User: The target is an ATP-dependent endonuclease from Nocardioides.

Target sequence: MTPRTVVLVEGDSDAVVVALLARRNGLVEATEVVPMGGVTNVGRHVRRLASGERGVLVLGLCDAPERRFLERAEPALDGIFVCDRDLEEELIRAVGPDQVLDVLDELDELGRFRTFQAQPEWRERPLPDQLRRFAGTRSGRKAVLAERLAGRLTPRTTPRALAELFAVVERQAVER

Starting minibinder sequence: MTDDELLRALARLGRPSPDPEERARQFEERLAGLGLTPAEQEEVREVKRMVKLSPSYYDAVSR

Structure prediction before any mutation:
Amino acid sequence: MTPRTVVLVEGDSDAVVVALLARRNGLVEATEVVPMGGVTNVGRHVRRLASGERGVLVLGLCDAPERRFLERAEPALDGIFVCDRDLEEELIRAVGPDQVLDVLDELDELGRFRTFQAQPEWRERPLPDQLRRFAGTRSGRKAVLAERLAGRLTPRTTPRALAELFAVVERQAVER
Amino acid sequence: MTDDELLRALARLGRPSPDPEERARQFEERLAGLGLTPAEQEEVREVKRMVKLSPSYYDAVSR
């Protein structure tokens, strides 16, 4: 069965989070998730989808600084959803810093985080800012952390951009 | 299966073959080797169909 909604996202970590939430919402069969490899590629992807299958709803998810790239493709996009300032910050805010620390402990990363946190440049900054930066200091940590934090979301804590995106996906799935 | 179990299964499947003819066969061979029940295997197939992860994702999570 051909998926009825395609969700274009920037990269693999975004794609994994969206896929896990689609699964949690019972929308696996209705959803295809495609990392664009950067938001500047949105034109290529919407053109490919237009030349293929009819009746496909095409949604975009991006970080706030990248919104303008999706807006330029807006005639071909059926919806744009924006994480502010990015997906990582949305997730950290949604689950709360204490749960993020628990996840780091589970990953055997808490000691490394405490060393990072103690650096003069960082030790006076708010904990959420420290966590966001730490997540970005190693290849792969960002993706693994995003996956684990998505698993800690509840319907009430799900970031608004993602909740609204899945409301649209769900509505399309009911319509056919 | 839990989200964590699913993601570990995807990571164990590894980088897909660049050869389209081999890709489907390789996937099924690797999936069969993971020790999953048939229902769990179907869950993995569904998610693999849904999400088009780049080859670099598998490199990042397999190490």

Every structure and binding effect discussed here is computed, not measured.

The first step is p.Ser54Pro, in a binder loop. How does it fare?

Model: It scores far below the starting design, which remains the reference, meaning the best design so far. Ser54 hydrogen bonds to the target's Asp12 through both backbone and side chain. Proline has neither an amide hydrogen nor a hydroxyl and merely rests against Asp12, which probably explains the drop.

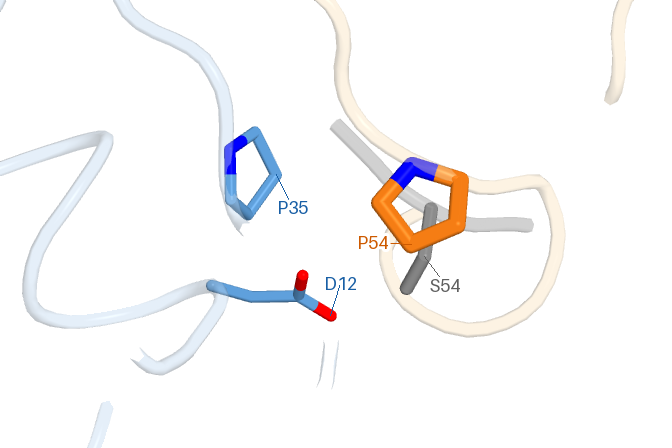
The p.Ser54Pro replacement near Asp12 and Pro35, with the old side chain gray, the new one orange and target residues blue. Each close-up shows one of several predicted models, with close polar atoms joined by dashes; the description keeps to bonds found in a majority of the models.

User: What about p.Glu46Ala, in helix 3?

Model: It scores above the reference and takes its place. Glu46 puts a negative charge beside the target's Glu29, whereas alanine only grazes Val28 and Glu29. The binder's Arg49 now forms a salt bridge with Glu29, so repulsion seems to give way to attraction.

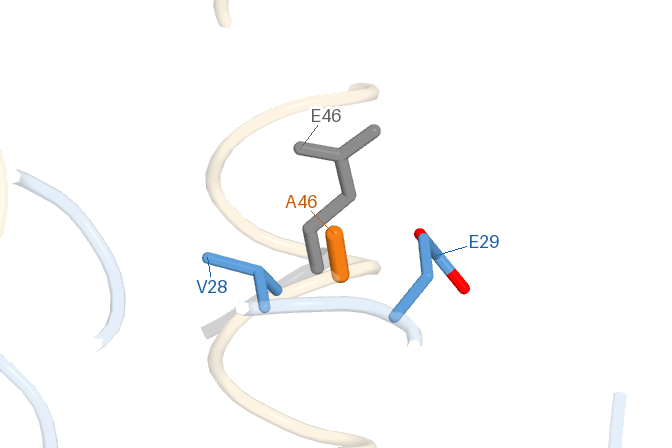
The p.Glu46Ala replacement with target Val28 and Glu29.

User: And p.Asp4Glu/p.Val47Phe/p.Ala60Glu, in helices 1, 3 and 4?

Model: This is expected to be a stronger binder and becomes the reference. Val47 hardly reaches the target, but phenylalanine lies against its Ala19, Leu20 and Arg23. Asp4 sits near the like-charged target Glu147, while Glu4 just brushes Arg148, and Glu60 comes within reach of Ser139. The added hydrophobic packing is a plausible cause, though no replacement is tested alone.

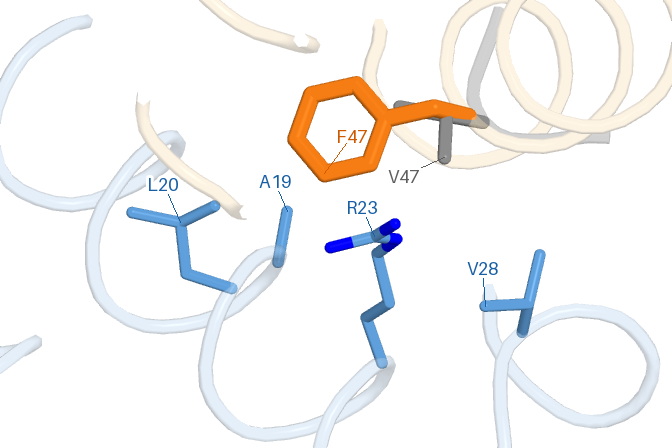
The p.Val47Phe replacement with target Ala19, Leu20, Arg23 and Val28.

User: What does p.Met1Lys/p.Asp3Tyr/p.Leu7Arg/p.Glu43Gln do?

Model: It is inferior by the score. Asp3 and Glu43 both give up salt bridges to the target's Arg23, although Gln43 keeps a hydrogen bond, and residue 1 loses its backbone bond there. Arg7 abandons target Val16 and Leu20 and lands near the positive Arg148. A new hydrogen bond from Tyr3 to Glu147 apparently cannot compensate.

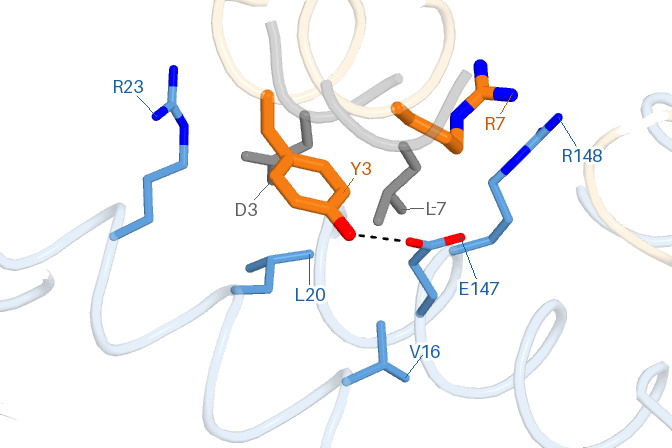
The p.Asp3Tyr and p.Leu7Arg replacements with target Val16, Leu20, Arg23, Glu147 and Arg148.

User: How about p.Gly33Ala, in helix 2?

Model: It scores about level with the reference and is not kept. Neither residue makes lasting contact with the target, consistent with an added methyl group mattering little here.

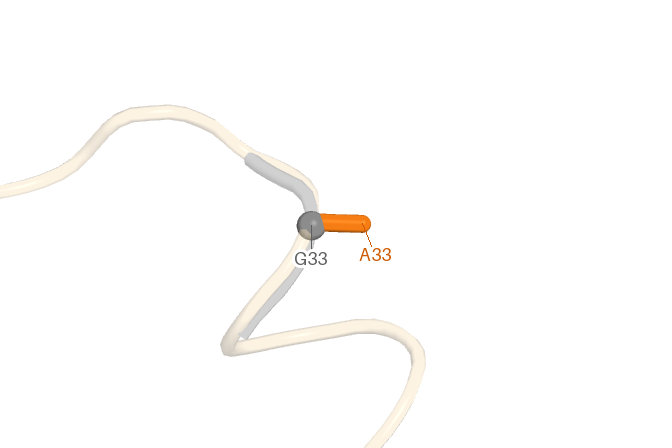
The p.Gly33Ala replacement, with no target residue near enough to draw.

User: What comes of p.Ala24Arg/p.Lys48Met/p.Tyr58Trp/p.Ser62Asn, across helices 2 to 4?

Model: The design is superior by the score and becomes the reference. None of these positions holds a steady target contact before or after. Elsewhere, the binder's Tyr57 gains packing and a hydrogen bond with target Glu147, while Leu7 leaves Val16. The effect may be indirect, and the contacts do not show which replacement is responsible.

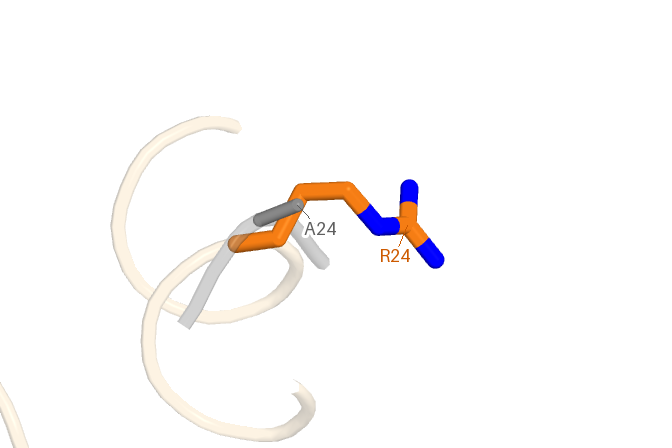
The p.Ala24Arg replacement, with no target residue close enough to show.

User: And p.Met50Tyr, in helix 3?

Model: A much weaker binder is expected. Methionine nestles among the target's Ala19, Ala22, Val28 and Thr31. Tyrosine keeps the backbone hydrogen bond to Val33 but leaves both alanines and lies toward Glu29, and the Arg49 salt bridge to that residue disappears. The rigid ring probably fits poorly where a flexible chain settles in.

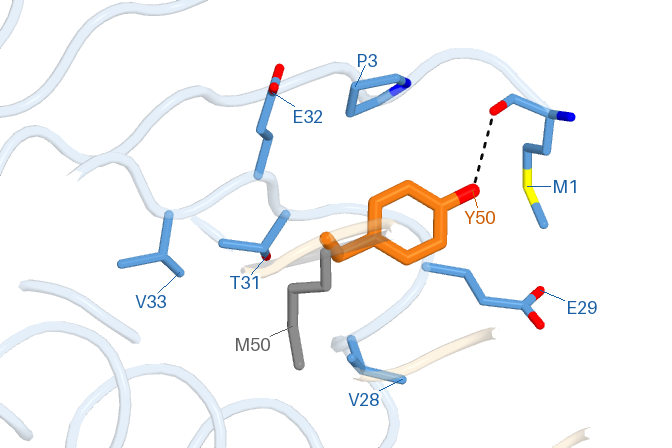
The p.Met50Tyr replacement with target residues including Val28, Glu29, Thr31 and Val33.

User: What happens with p.Thr2Ser/p.Ala9Val/p.Ser56Ala/p.Val61Leu?

Model: The score is essentially unchanged, so the reference stays. Residues 2 and 56 still only skim the target's Arg23 and Asp12, residue 9 stays clear, and Leu61 trades a faint touch on Glu147 for others around Val144. Contacts gained elsewhere, including a salt bridge from Glu4 to target Arg148, bring no net benefit.

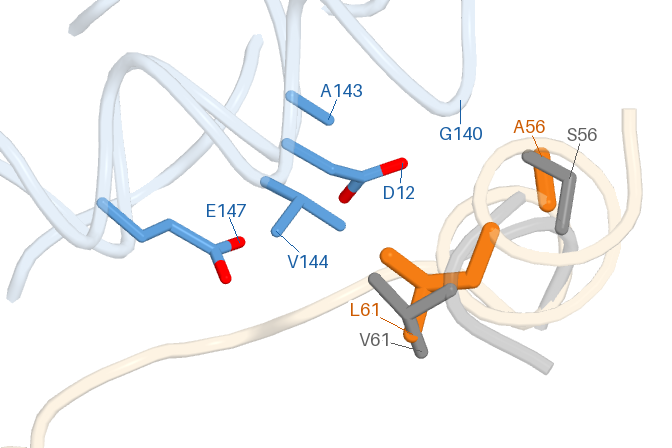
The p.Val61Leu and p.Ser56Ala replacements with target Asp12, Gly140, Ala143, Val144 and Glu147.

User: How does p.Met1Ile/p.Ala46Gly/p.Lys52Met/p.Ser54Met compare?

Model: It scores below the reference. Met54 packs against the target's Asp12 and Gly37 but lacks serine's side-chain hydrogen bond, and Met52 loses lysine's contact with Glu32. The backbone bonds from residues 1, 52 and 54 survive. The side-chain losses may be the cost, as may glycine's tendency to loosen a helix.

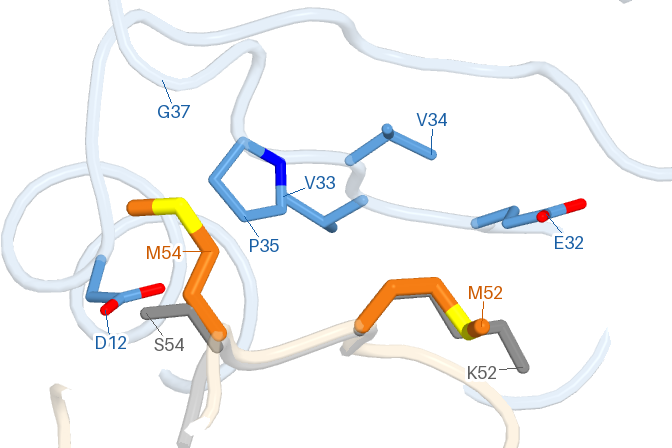
The p.Lys52Met and p.Ser54Met replacements with target Asp12, Glu32, Val33 and Gly37.

User: What about p.Asp3Val/p.Phe47Trp/p.Lys52Val/p.Leu53His?

Model: This one is far inferior by the score. Val3 cannot form aspartate's salt bridges with the target's Arg23 and Arg24. Trp47 shifts from Arg23 toward Val16, Val52 swaps Glu32 for Val34, and His53 loses leucine's hold on Asp12 and Val16. The binder's Val51 also lifts off Ala15 and Ala19, so the blame cannot be narrowed to one replacement.

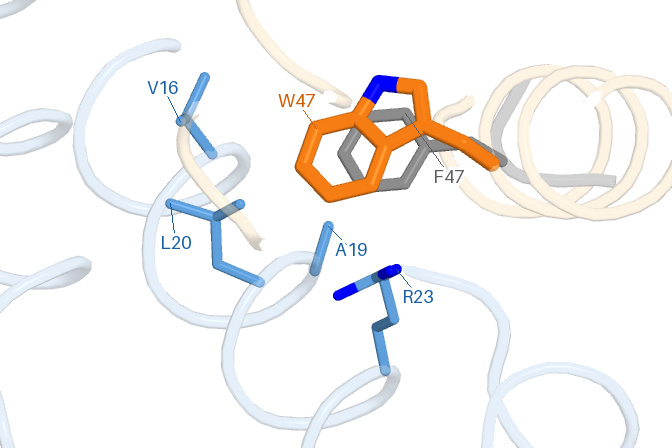
The p.Phe47Trp replacement with target Val16, Ala19, Leu20 and Arg23.

User: And p.Met1Phe/p.Leu7Tyr/p.Phe47Tyr/p.Val61Glu?

Model: It scores well below the reference. Tyr47 retains only the target's Ala19, losing Leu20 and Arg23, perhaps because its hydroxyl suits that largely nonpolar patch poorly. Tyr7 adds packing on Arg148 and a hydrogen bond to the Glu147 backbone, but the binder's Tyr57 stops packing on Glu147. Phe1 keeps its backbone bond and Glu61 makes no stable contact.

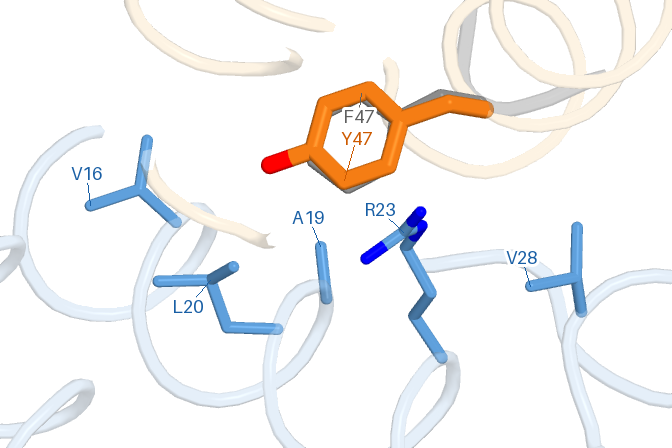
The p.Phe47Tyr replacement with target Val16, Ala19, Leu20, Arg23 and Val28.

User: What is the outcome of p.Leu6Phe/p.Glu43Arg/p.Lys52Arg/p.Ser56Asn?

Model: It is expected to be a weaker binder. Reversing the charge at residue 43 removes its salt bridge with the target's Arg23, a likely cost even though Arg52 gains one with Glu32. Phe6 and Asn56 touch the same residues as their predecessors, while the binder's Asp3 slips off Leu20.

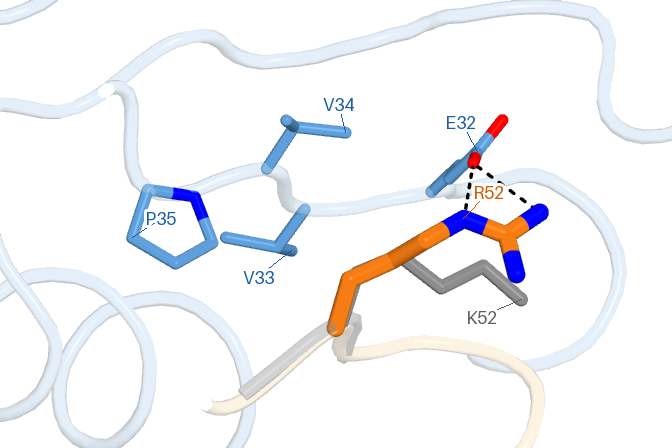
The p.Lys52Arg replacement with target Glu32, Val33, Val34 and Pro35.

User: How about p.Leu53Pro/p.Ser54Gly/p.Trp58Phe?

Model: The score falls far below that of the reference. Pro53 still lies against the target's Asp12 and Val16, and residue 58 stays off the interface. Gly54 keeps the backbone bond to Asp12 but has no hydroxyl to offer. That seems a small loss for such a drop, so proline beside glycine may also alter the loop's preferred shape.

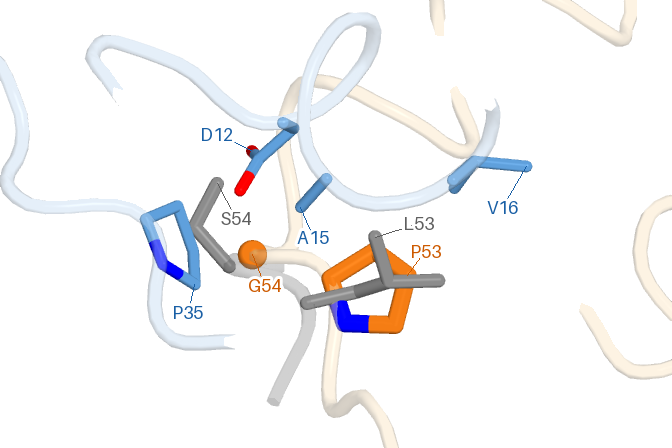
The p.Leu53Pro and p.Ser54Gly replacements with target Asp12, Ala15, Val16 and Pro35.

User: And p.Met50Leu/p.Ser54Gly/p.Trp58Phe/p.Glu60Ala?

Model: It is inferior by the score. Leu50 preserves methionine's contacts and adds packing on the target's Val33, and Phe58 again makes none. The visible losses are polar: Gly54 lacks the side-chain bond to Asp12, and Ala60 gives up the hydrogen bonds that Glu60 makes in the current reference to Ser139 and the Gly140 backbone. Leucine itself may be tolerated, but it is not tested alone.

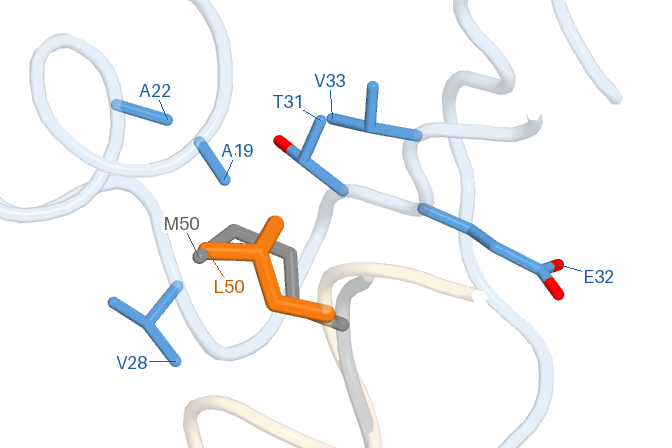
The p.Met50Leu replacement with target Ala19, Ala22, Val28, Thr31 and Val33.

User: What does p.Leu6Tyr do, in helix 1?

Model: It scores below the reference. Tyrosine rests on the target's Arg23 as leucine does, but the binder's Phe47 loses Arg23 and Asp3 loses Leu20, despite a new salt bridge from Glu4 to Arg148. Asp3 also slips in the design with Phe6, suggesting that a ring here crowds its neighbors.

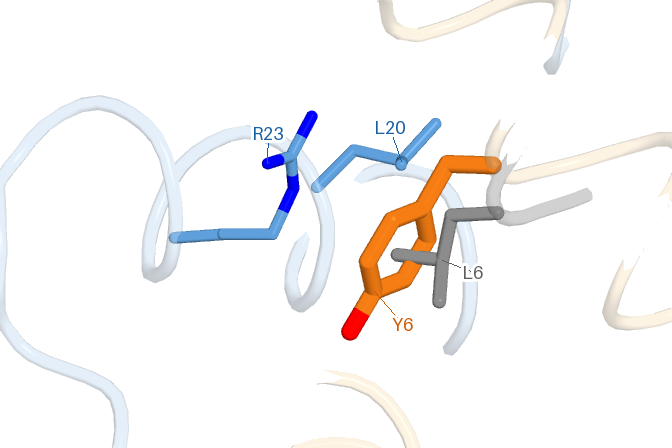
The p.Leu6Tyr replacement with target Leu20 and Arg23.

User: What about p.Tyr57Asn, in helix 4?

Model: This is expected to be a far weaker binder. Tyr57 spans the target's Asp12, Val16 and Glu147 and hydrogen bonds to Glu147. Asparagine holds none of these contacts, presumably because it lacks the ring's reach and packing surface.

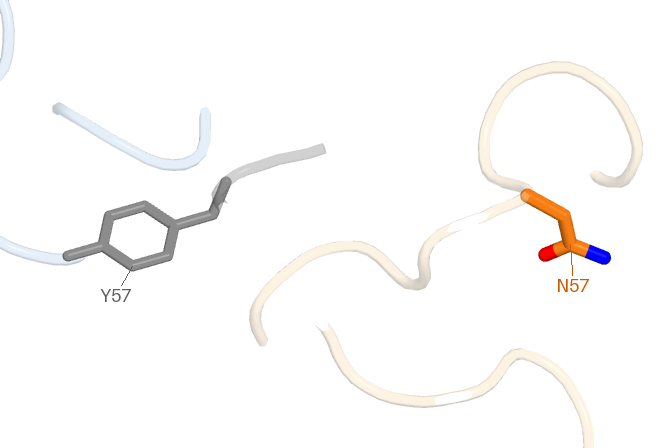
The p.Tyr57Asn replacement, with the old binder laid onto the new pose and no target residue near enough to draw.

User: How does p.Glu43Asp/p.Arg49Asp/p.Val51Ala/p.Tyr57Met fare?

Model: By the score, it is greatly inferior. Asp43 keeps the salt bridge to the target's Arg23, but Asp49 loses the one to Glu29. Ala51 loses valine's packing on Ala15 and Ala19, and Met57 touches only Asp12, leaving Val16 and Glu147. Each loss may contribute, and the result agrees with tyrosine mattering at position 57.

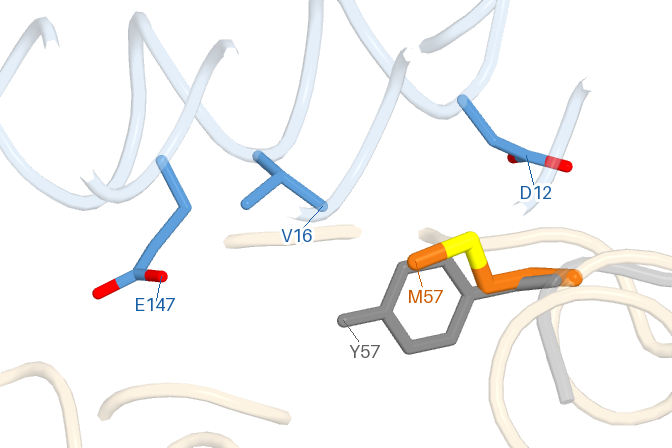
The p.Tyr57Met replacement with target Asp12, Val16 and Glu147.

User: And p.Thr2Ser/p.Gln26Glu/p.Met48Phe/p.Ser54Gly?

Model: It scores below the reference. Residues 26 and 48 remain away from the target, and residue 2 still only grazes its Arg23. Gly54 again forfeits the side-chain hydrogen bond to Asp12, and the binder's Asp3 loses its salt bridge with Arg24. Every design lacking Ser54 scores lower, which points to its hydroxyl, although glycine is never tested alone.

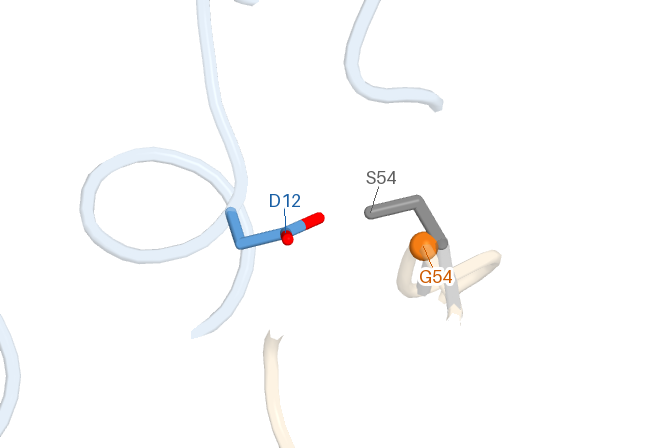
The p.Ser54Gly replacement with target Asp12.

User: Which design is best overall?

Model: The reference from step 6, which scores far above the start and has a confidently predicted interface. It carries p.Asp4Glu/p.Ala24Arg/p.Glu46Ala/p.Val47Phe/p.Lys48Met/p.Tyr58Trp/p.Ala60Glu/p.Ser62Asn.

Its sequence is: MTDEELLRALARLGRPSPDPEERRRQFEERLAGLGLTPAEQEEVRAFMRMVKLSPSYWDEVNR

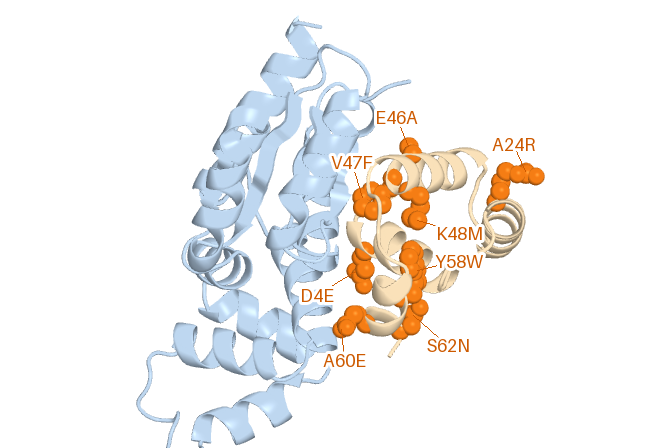
The whole final complex, with the target pale blue, the binder pale orange and side chains that differ from the start as orange spheres.

User: So what does this target want from a binder?

Model: The predictions favor hydrophobic cover for the target helix running from Ala15 to Arg23, supplied by the binder's Leu6, Leu7, Phe47, Met50, Val51 and Leu53. Beside it, the backbones of residues 50 and 52 bond to the target strand at Val33. Single replacements give the clearest support for flexible methionine at 50, a small hydrogen bond donor at 54 facing Asp12, and tyrosine at 57 reaching Val16 and Glu147.

Around the edge, they favor complementary polar groups: binder Asp3 and Glu43 by the target's Arg23, Arg49 by Glu29, and Glu60 by Ser139. Apart from removing the acid at 46, this evidence comes from combined replacements and is less certain.

They disfavor an acid facing target Glu29, aromatic rings at binder positions 6 and 50, proline at 54 and a short side chain at 57. More tentatively, they also argue against tyrosine or tryptophan at 47 and arginine at 7 or 43, near the target's own arginines.